# Tuning a nanobody against a ribosomal RNA adenine methyltransferase

The target is a protein from a Chloroflexota bacterium that contains a ribosomal RNA adenine methyltransferase N-terminal domain; the sequence may cover just one domain. Its site combines a largely hydrophobic stretch of β-strands with neighbouring helices and loops.

Target: MRHLLEAAPPPELLVLTVQREVAERMVASPPEMSLLALGVQFYCTPRIVGRIPAGAFYPRPKVDSAVVRLDRRDDSPAGDVTADAFFRTARAGFSQPRKQLRNSLAAGLGVAASQAEQWLAAAGIVQQRRAETLTLAEWGALARAVEGRSWGPRS

Starting nanobody: QVQLQESGGGLVQAGGSLRLSCAASERTFSFPAMGWFRQGPGKEREFAAAIIWVLEKTYYADSVKGRFTISRDNDKNTVYLQMNSLKPDDTAVYYCAAARSTNLNVGFSASSFSYWGQGTQVTVSS

This is the structural model for those sequences.
Amino acid sequence: MRHLLEAAPPPELLVLTVQREVAERMVASPPEMSLLALGVQFYCTPRIVGRIPAGAFYPRPKVDSAVVRLDRRDDSPAGDVTADAFFRTARAGFSQPRKQLRNSLAAGLGVAASQAEQWLAAAGIVQQRRAETLTLAEWGALARAVEGRSWGPRS
Amino acid sequence: QVQLQESGGGLVQAGGSLRLSCAASERTFSFPAMGWFRQGPGKEREFAAAIIWVLEKTYYADSVKGRFTISRDNDKNTVYLQMNSLKPDDTAVYYCAAARSTNLNVGFSASSFSYWGQGTQVTVSS
């Protein structure tokens, strides 16, 4: 049996050093979710593991840096959805982040607000929600509804 | 063992286009950073383009910005470099590279990448 003789498989460990503000956005969660956070967290679990003061660099940058560890997920918290479907829906929802999701989703996907309301209802999401409040699981459910089928017997 | 395989190099006239491809031969996990470096005759290896797929961000050297486009096929773990408006100064061996750790605040150096392809020659004639 090959696992008898093999070294443990290497974990997929990703390390990015970015500006502190970018790191904070990468690890954000509802009700302050962002498109950047969704982009990272769809694939990885991000964690800030260190900070590098601006004074440790030459030439000195304007702001501090942070070290973000990214561990690739085994299971997607968004569920059974392609990345293309997920991010098309998320980008539409975040296109007007200050508006209620039903309006920004409709505008971003080029459909009537009533269609967006139907998708939100199908995903179990209250009509007054804003994009930044949704979890990855809720975005996954919404994306499945956007790509989904009619809710009844085949008409 | 990770191997990177470039393809798509060749001879092209100035003003022409080429598309380079790079595929990993095996993986347990995706590489978060992949990119292209190039080495012209008598020059040091220099950064050309990179993609950080988890951030959906691309980065370009100033010398290629607006002419080159890096992209990735997430399903195939393949990175592409579309090179348009090629100039004789673009003549180089182009190397695909991958990293598990990178510092986006200080730019991209060859020493930051742990995995390399064998390179593919691009020659741009006058």

Numbering runs sequentially along each chain, without an antibody scheme. All structures and binding effects here are model predictions, and none is an experimental result.

Initially, the binder's CDR3 forms backbone hydrogen bonds along the target's V15–T17 strand. CDR2 meets target L16, M26, L36 and Y43, while CDR1 lies against L14 and R72. Each round changes the incumbent, the best design so far.

## Round 1: S101T + N105V

S101T + N105V greatly reduces predicted binding. Binder S101 only grazes target V15, whereas N105 touches V18 and hydrogen-bonds to S65. Valine cannot make that side-chain bond, but the variant has no reliable pose, and neither change can be singled out.

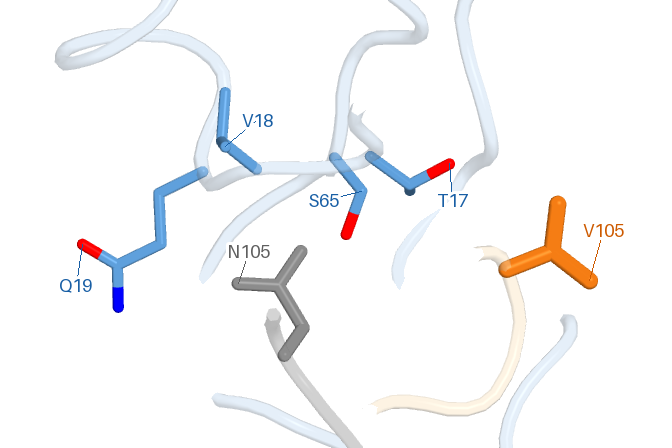
N105V laid onto the earlier pose near target T17, V18, Q19 and S65, with the old side chain gray, the new orange and target residues blue. Dashes in these pictures mark polar contacts in a single prediction; the discussion ignores those that don't recur across predictions.

## Round 2: R27Y + N105V

With R27Y + N105V, the modelled interaction gets much weaker and the pose is uncertain. Binder R27 has no stable contact to lose. N105V is common to both setbacks, but it has not been tried alone.

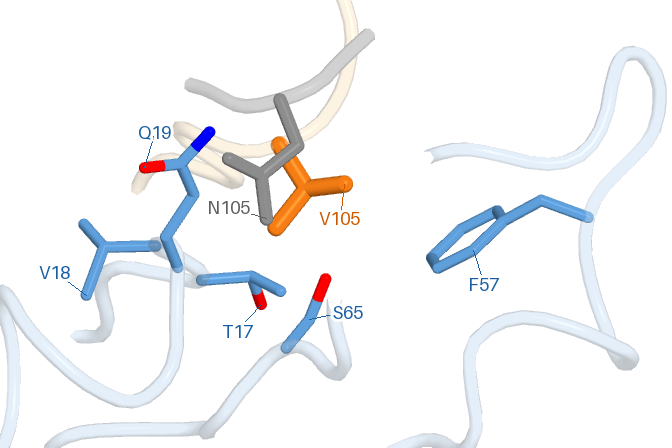
N105V laid onto the earlier pose beside target V18, F57 and S65.

## Round 3: V54I + S112Q

V54I + S112Q improves predicted binding and becomes the incumbent. Binder V54 only skims a hydrophobic patch; isoleucine, one carbon larger, settles against target V40, Y43 and L70. Binder S101 and N105 also gain contact with V15 and Q19, respectively. Position 112 stays off the target, so better filling at 54 is a plausible, unproven explanation.

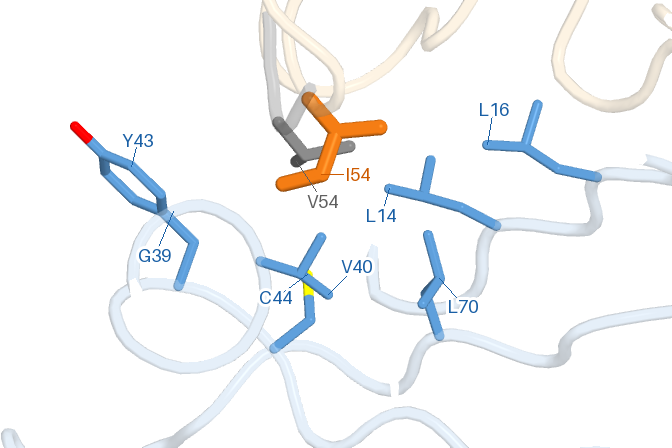
V54I among target L16, V40, Y43 and L70.

## Round 4: I54V + A110P

Predicted binding drops sharply with I54V + A110P, leaving no dependable pose. Valine shortens the side chain that reaches target V40, Y43 and L70, yet the starting design tolerates it. Proline at the noncontacting position 110 may therefore contribute by constraining CDR3.

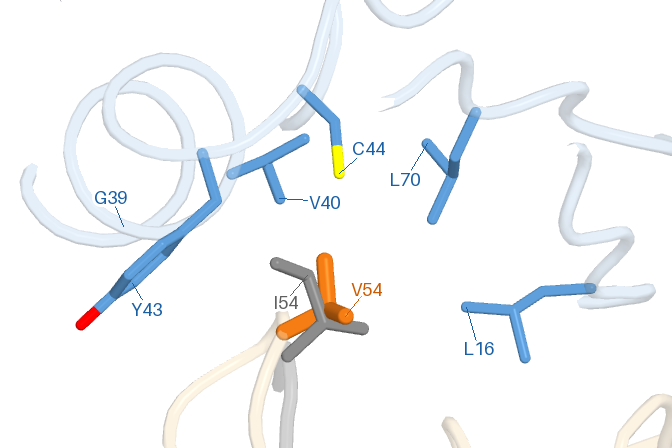
I54V beside target V40, Y43 and L70.

## Round 5: S101T + T102V

S101T + T102V strengthens the modelled interaction, and both changes are kept. Binder 101 still touches target V15, and 102 retains its backbone hydrogen bonds to V15 and T17. Replacing threonine's hydroxyl with a methyl may suit this greasy strand.

The pose also shifts. Binder R27 leaves the like-charged target R72, while F29 loses R72 and I54 loses L70, so the gain is hard to assign.

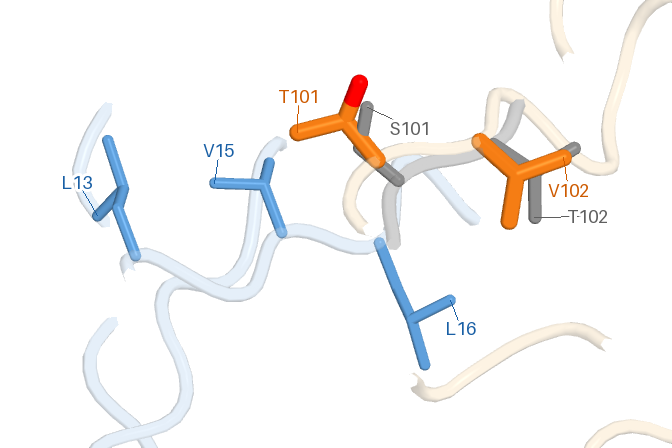
S101T and T102V along target L13, V15 and L16.

## Round 6: I54L + N103T

I54L + N103T makes the modelled interaction far weaker, with no trustworthy placement. In the incumbent, I54 rests on target V40 and Y43, and N103 on T17 and F57. Both replacements branch differently, and either could fit poorly.

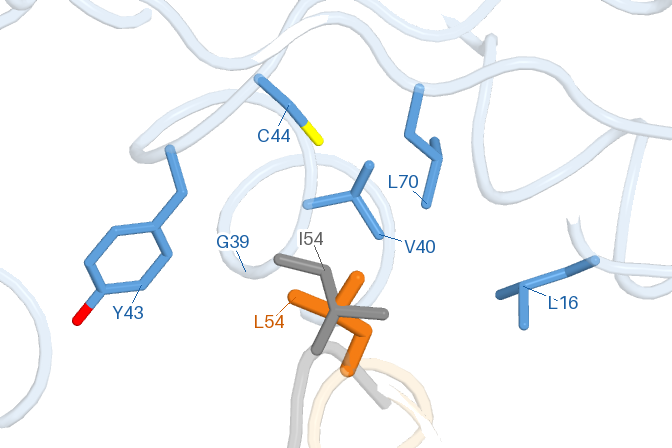
I54L near target V40, Y43 and L70.

## Round 7: F31Y + L104P

For F31Y + L104P, predicted binding is greatly reduced and the pose unresolved. Binder F31 touches target E12; L104 touches V18 and shares a backbone hydrogen bond with T17. Proline lacks an amide hydrogen and restricts the backbone, which could disrupt strand pairing.

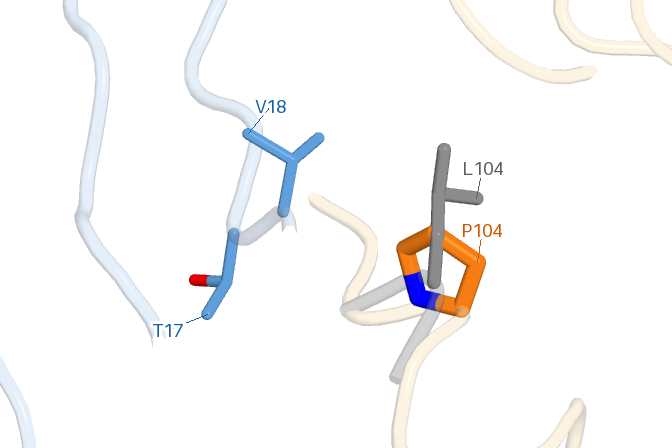
L104P beside target T17 and V18.

## Round 8: L104M + N105D

L104M + N105D weakens the modelled interaction severely, and no clear pose emerges. Binder N105 hydrogen-bonds to target S65 and the backbone of V18 and Q19. Aspartate removes its side-chain donor and brings a charge that may be costly to bury, while methionine alters the residue against V18.

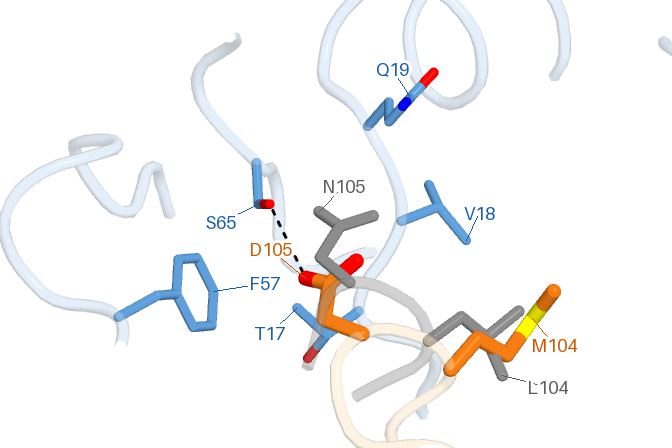
L104M and N105D near target T17, V18, Q19 and S65.

## Round 9: R27Y + V102G

Predicted binding falls steeply with R27Y + V102G, and the placement becomes uncertain. Tyrosine cannot keep the salt bridge that binder R27 now makes with target E12. Glycine can still form backbone hydrogen bonds, but its flexibility may loosen the pairing with V15 and T17.

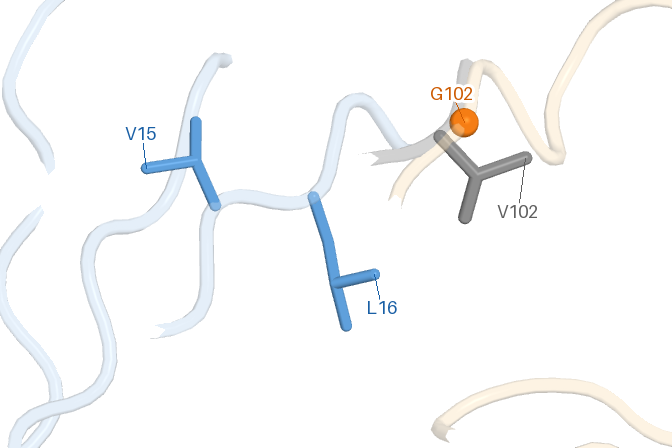
V102G next to target V15 and L16.

## Round 10: F31Y + A33L

F31Y + A33L improves predicted binding, giving a new incumbent. Neither new side chain has a lasting target contact, and position 31 gives up target E12. Binder F29, however, gains L14, C44 and R72, while the R27–E12 salt bridge and the contacts of P32 and I52 with L16 disappear. The benefit may be indirect, through a rearranged CDR1.

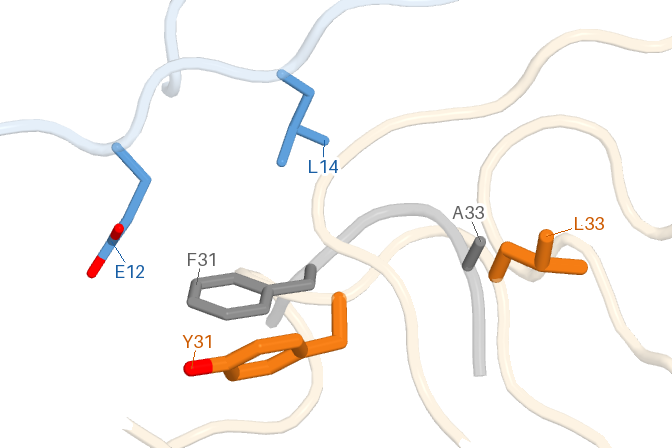
F31Y and A33L with target E12 and L14.

## Round 11: S30L + T101F + N103L

The modelled interaction gets much weaker with S30L + T101F + N103L, which has no credible pose. Binder S30 and T101 only brush target L14 and V15, respectively, and N103 lies on T17. Light contact need not mean spare room, so the added bulk may crowd the interface.

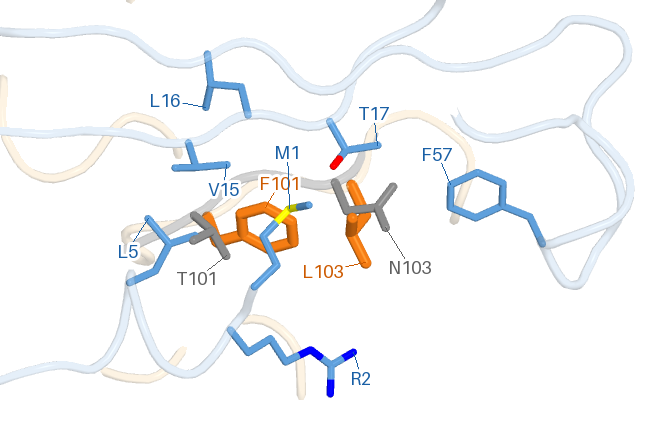
T101F and N103L near target L5, V15, T17 and F57.

## Round 12: P32A + V102I

P32A + V102I cuts predicted binding substantially. Binder A32 keeps little of proline's contact with target L14. I102 preserves the backbone hydrogen bonds but loses valine's contact with L16. The pose shifts: binder T28 reaches E12 and Y31 reaches C44 and R72, but F29 loses L14, C44 and R72. Intact strand pairing is apparently not enough.

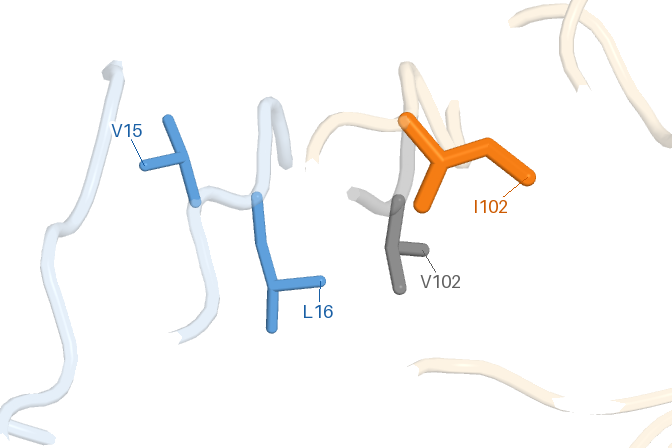
V102I alongside target V15 and L16.

## Round 13: F29L + N105H

With F29L + N105H, predicted binding is strongly reduced. Binder F29 spans target E12, L14, C44 and R72, whereas leucine merely grazes L14. H105 keeps the F57 contact and S65 hydrogen bond and adds P61, but R100 loses its bond to the L13 backbone. Losing the broad aromatic surface may outweigh what histidine adds.

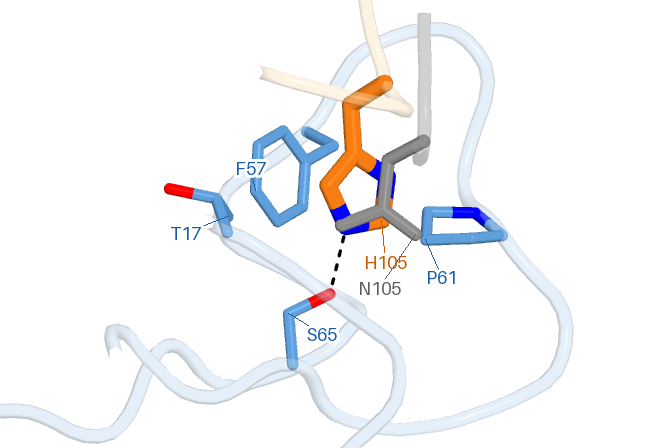
N105H among target T17, F57, P61 and S65.

## Round 14: L55I + T101D

L55I + T101D leaves the modelled interaction far weaker, without a settled pose. Binder L55 lies against target L16 and M26, where isoleucine's earlier branch may fit badly. Aspartate at 101 would put a charge near the nonpolar V15. Either could be responsible.

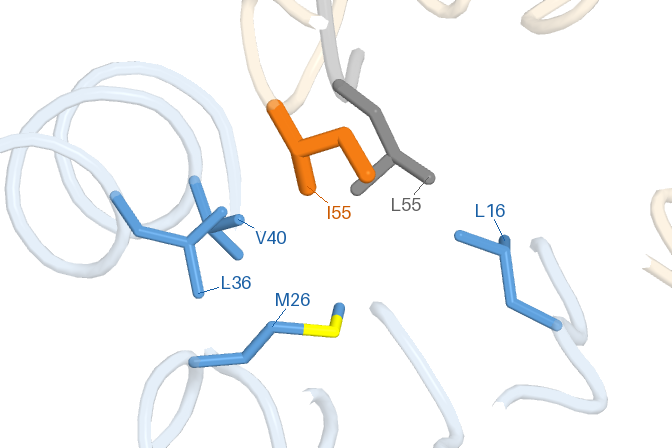
L55I near target L16, M26, L36 and V40.

## Round 15: I52V + N105V + S109N

I52V + N105V + S109N makes the modelled interaction stronger and is carried forward. Binder V105 gives up the hydrogen bond to target S65 but nestles against T17, V18, F57 and P61. V52 now brushes L16, L55 gains L36, and position 109 stays clear of the target.

N105V also appears in the setbacks of rounds 1 and 2. Its effect may depend on the accompanying changes or on those accumulated since.

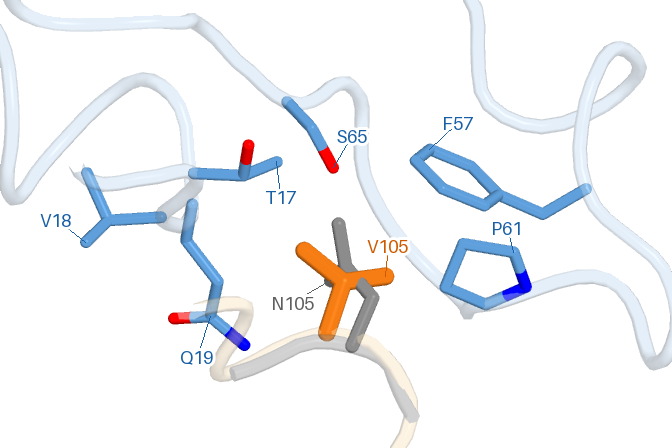
N105V among target T17, V18, F57, P61 and S65.

## Round 16: S30R + V105G

Predicted binding is much reduced by S30R + V105G, and the pose is unreliable. Binder S30 touches target P11 and hydrogen-bonds to its backbone, where arginine may be too large. Glycine removes the side chain lying against T17, V18, F57 and P61.

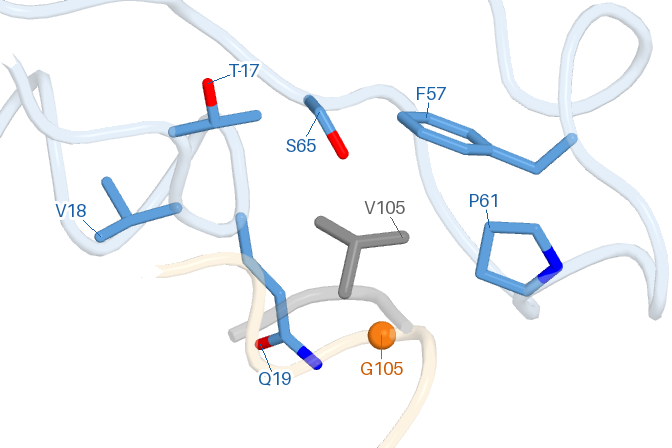
V105G beside target T17, V18, F57 and P61.

## Round 17: F29Y + E56R + L104Y

F29Y + E56R + L104Y reduces predicted binding. Binder Y29 keeps target L14, C44 and R72 and adds E12. R56 reaches F87 but puts a positive charge near R91. Y104 loses the T17 backbone bond and most contact with V18; N103 also loses T17, and V105 loses T17 and V18. Charge repulsion and a loosened CDR3 are both plausible causes.

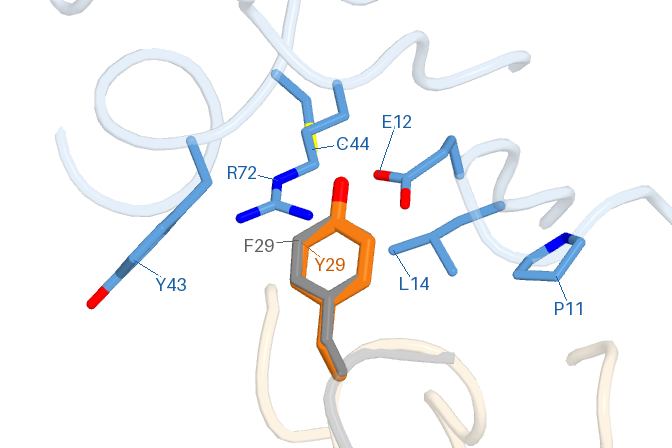
F29Y near target E12, L14, C44 and R72.

## The resulting design

The round 15 design is the best overall, with a confidently modelled interface and far better predicted binding than the start. It carries F31Y + A33L + I52V + V54I + S101T + T102V + N105V + S109N + S112Q.

Final nanobody: QVQLQESGGGLVQAGGSLRLSCAASERTFSYPLMGWFRQGPGKEREFAAAIVWILEKTYYADSVKGRFTISRDNDKNTVYLQMNSLKPDDTAVYYCAAARTVNLVVGFNASQFSYWGQGTQVTVSS

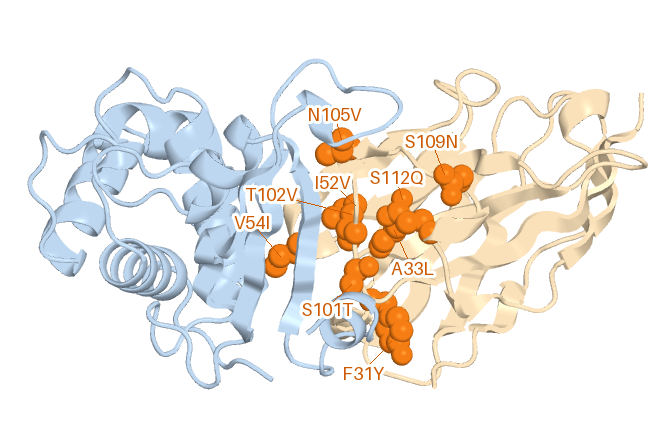
The final complex, with the target pale blue, the binder pale orange and side chains that differ from the start as orange spheres.

## What this target wants

The predictions favor a CDR3 whose backbone pairs with target V15 and T17, with valine at binder 102 against L16 and leucine at 104 against V18. Threonine at 101 and asparagine at 103 fit alongside. In this final context, valine suits 105, joining V106 against target F57.

In CDR2, they favor hydrophobic side chains: W53 against target Y43, I54 against L16, V40, Y43 and L70, and L55 against L16, M26 and L36. In CDR1, they favor an aromatic at 29 across L14, C44 and R72, a small polar S30 at P11, and P32 on L14.

The predictions disfavor variants with proline or glycine in the pairing stretch of CDR3, aspartate at 101 or 105, bulky aromatics at 101 or 104, or a positive charge at 56 near target R91. Since every round combines changes, these are inferred preferences, and each may depend on the surrounding loops.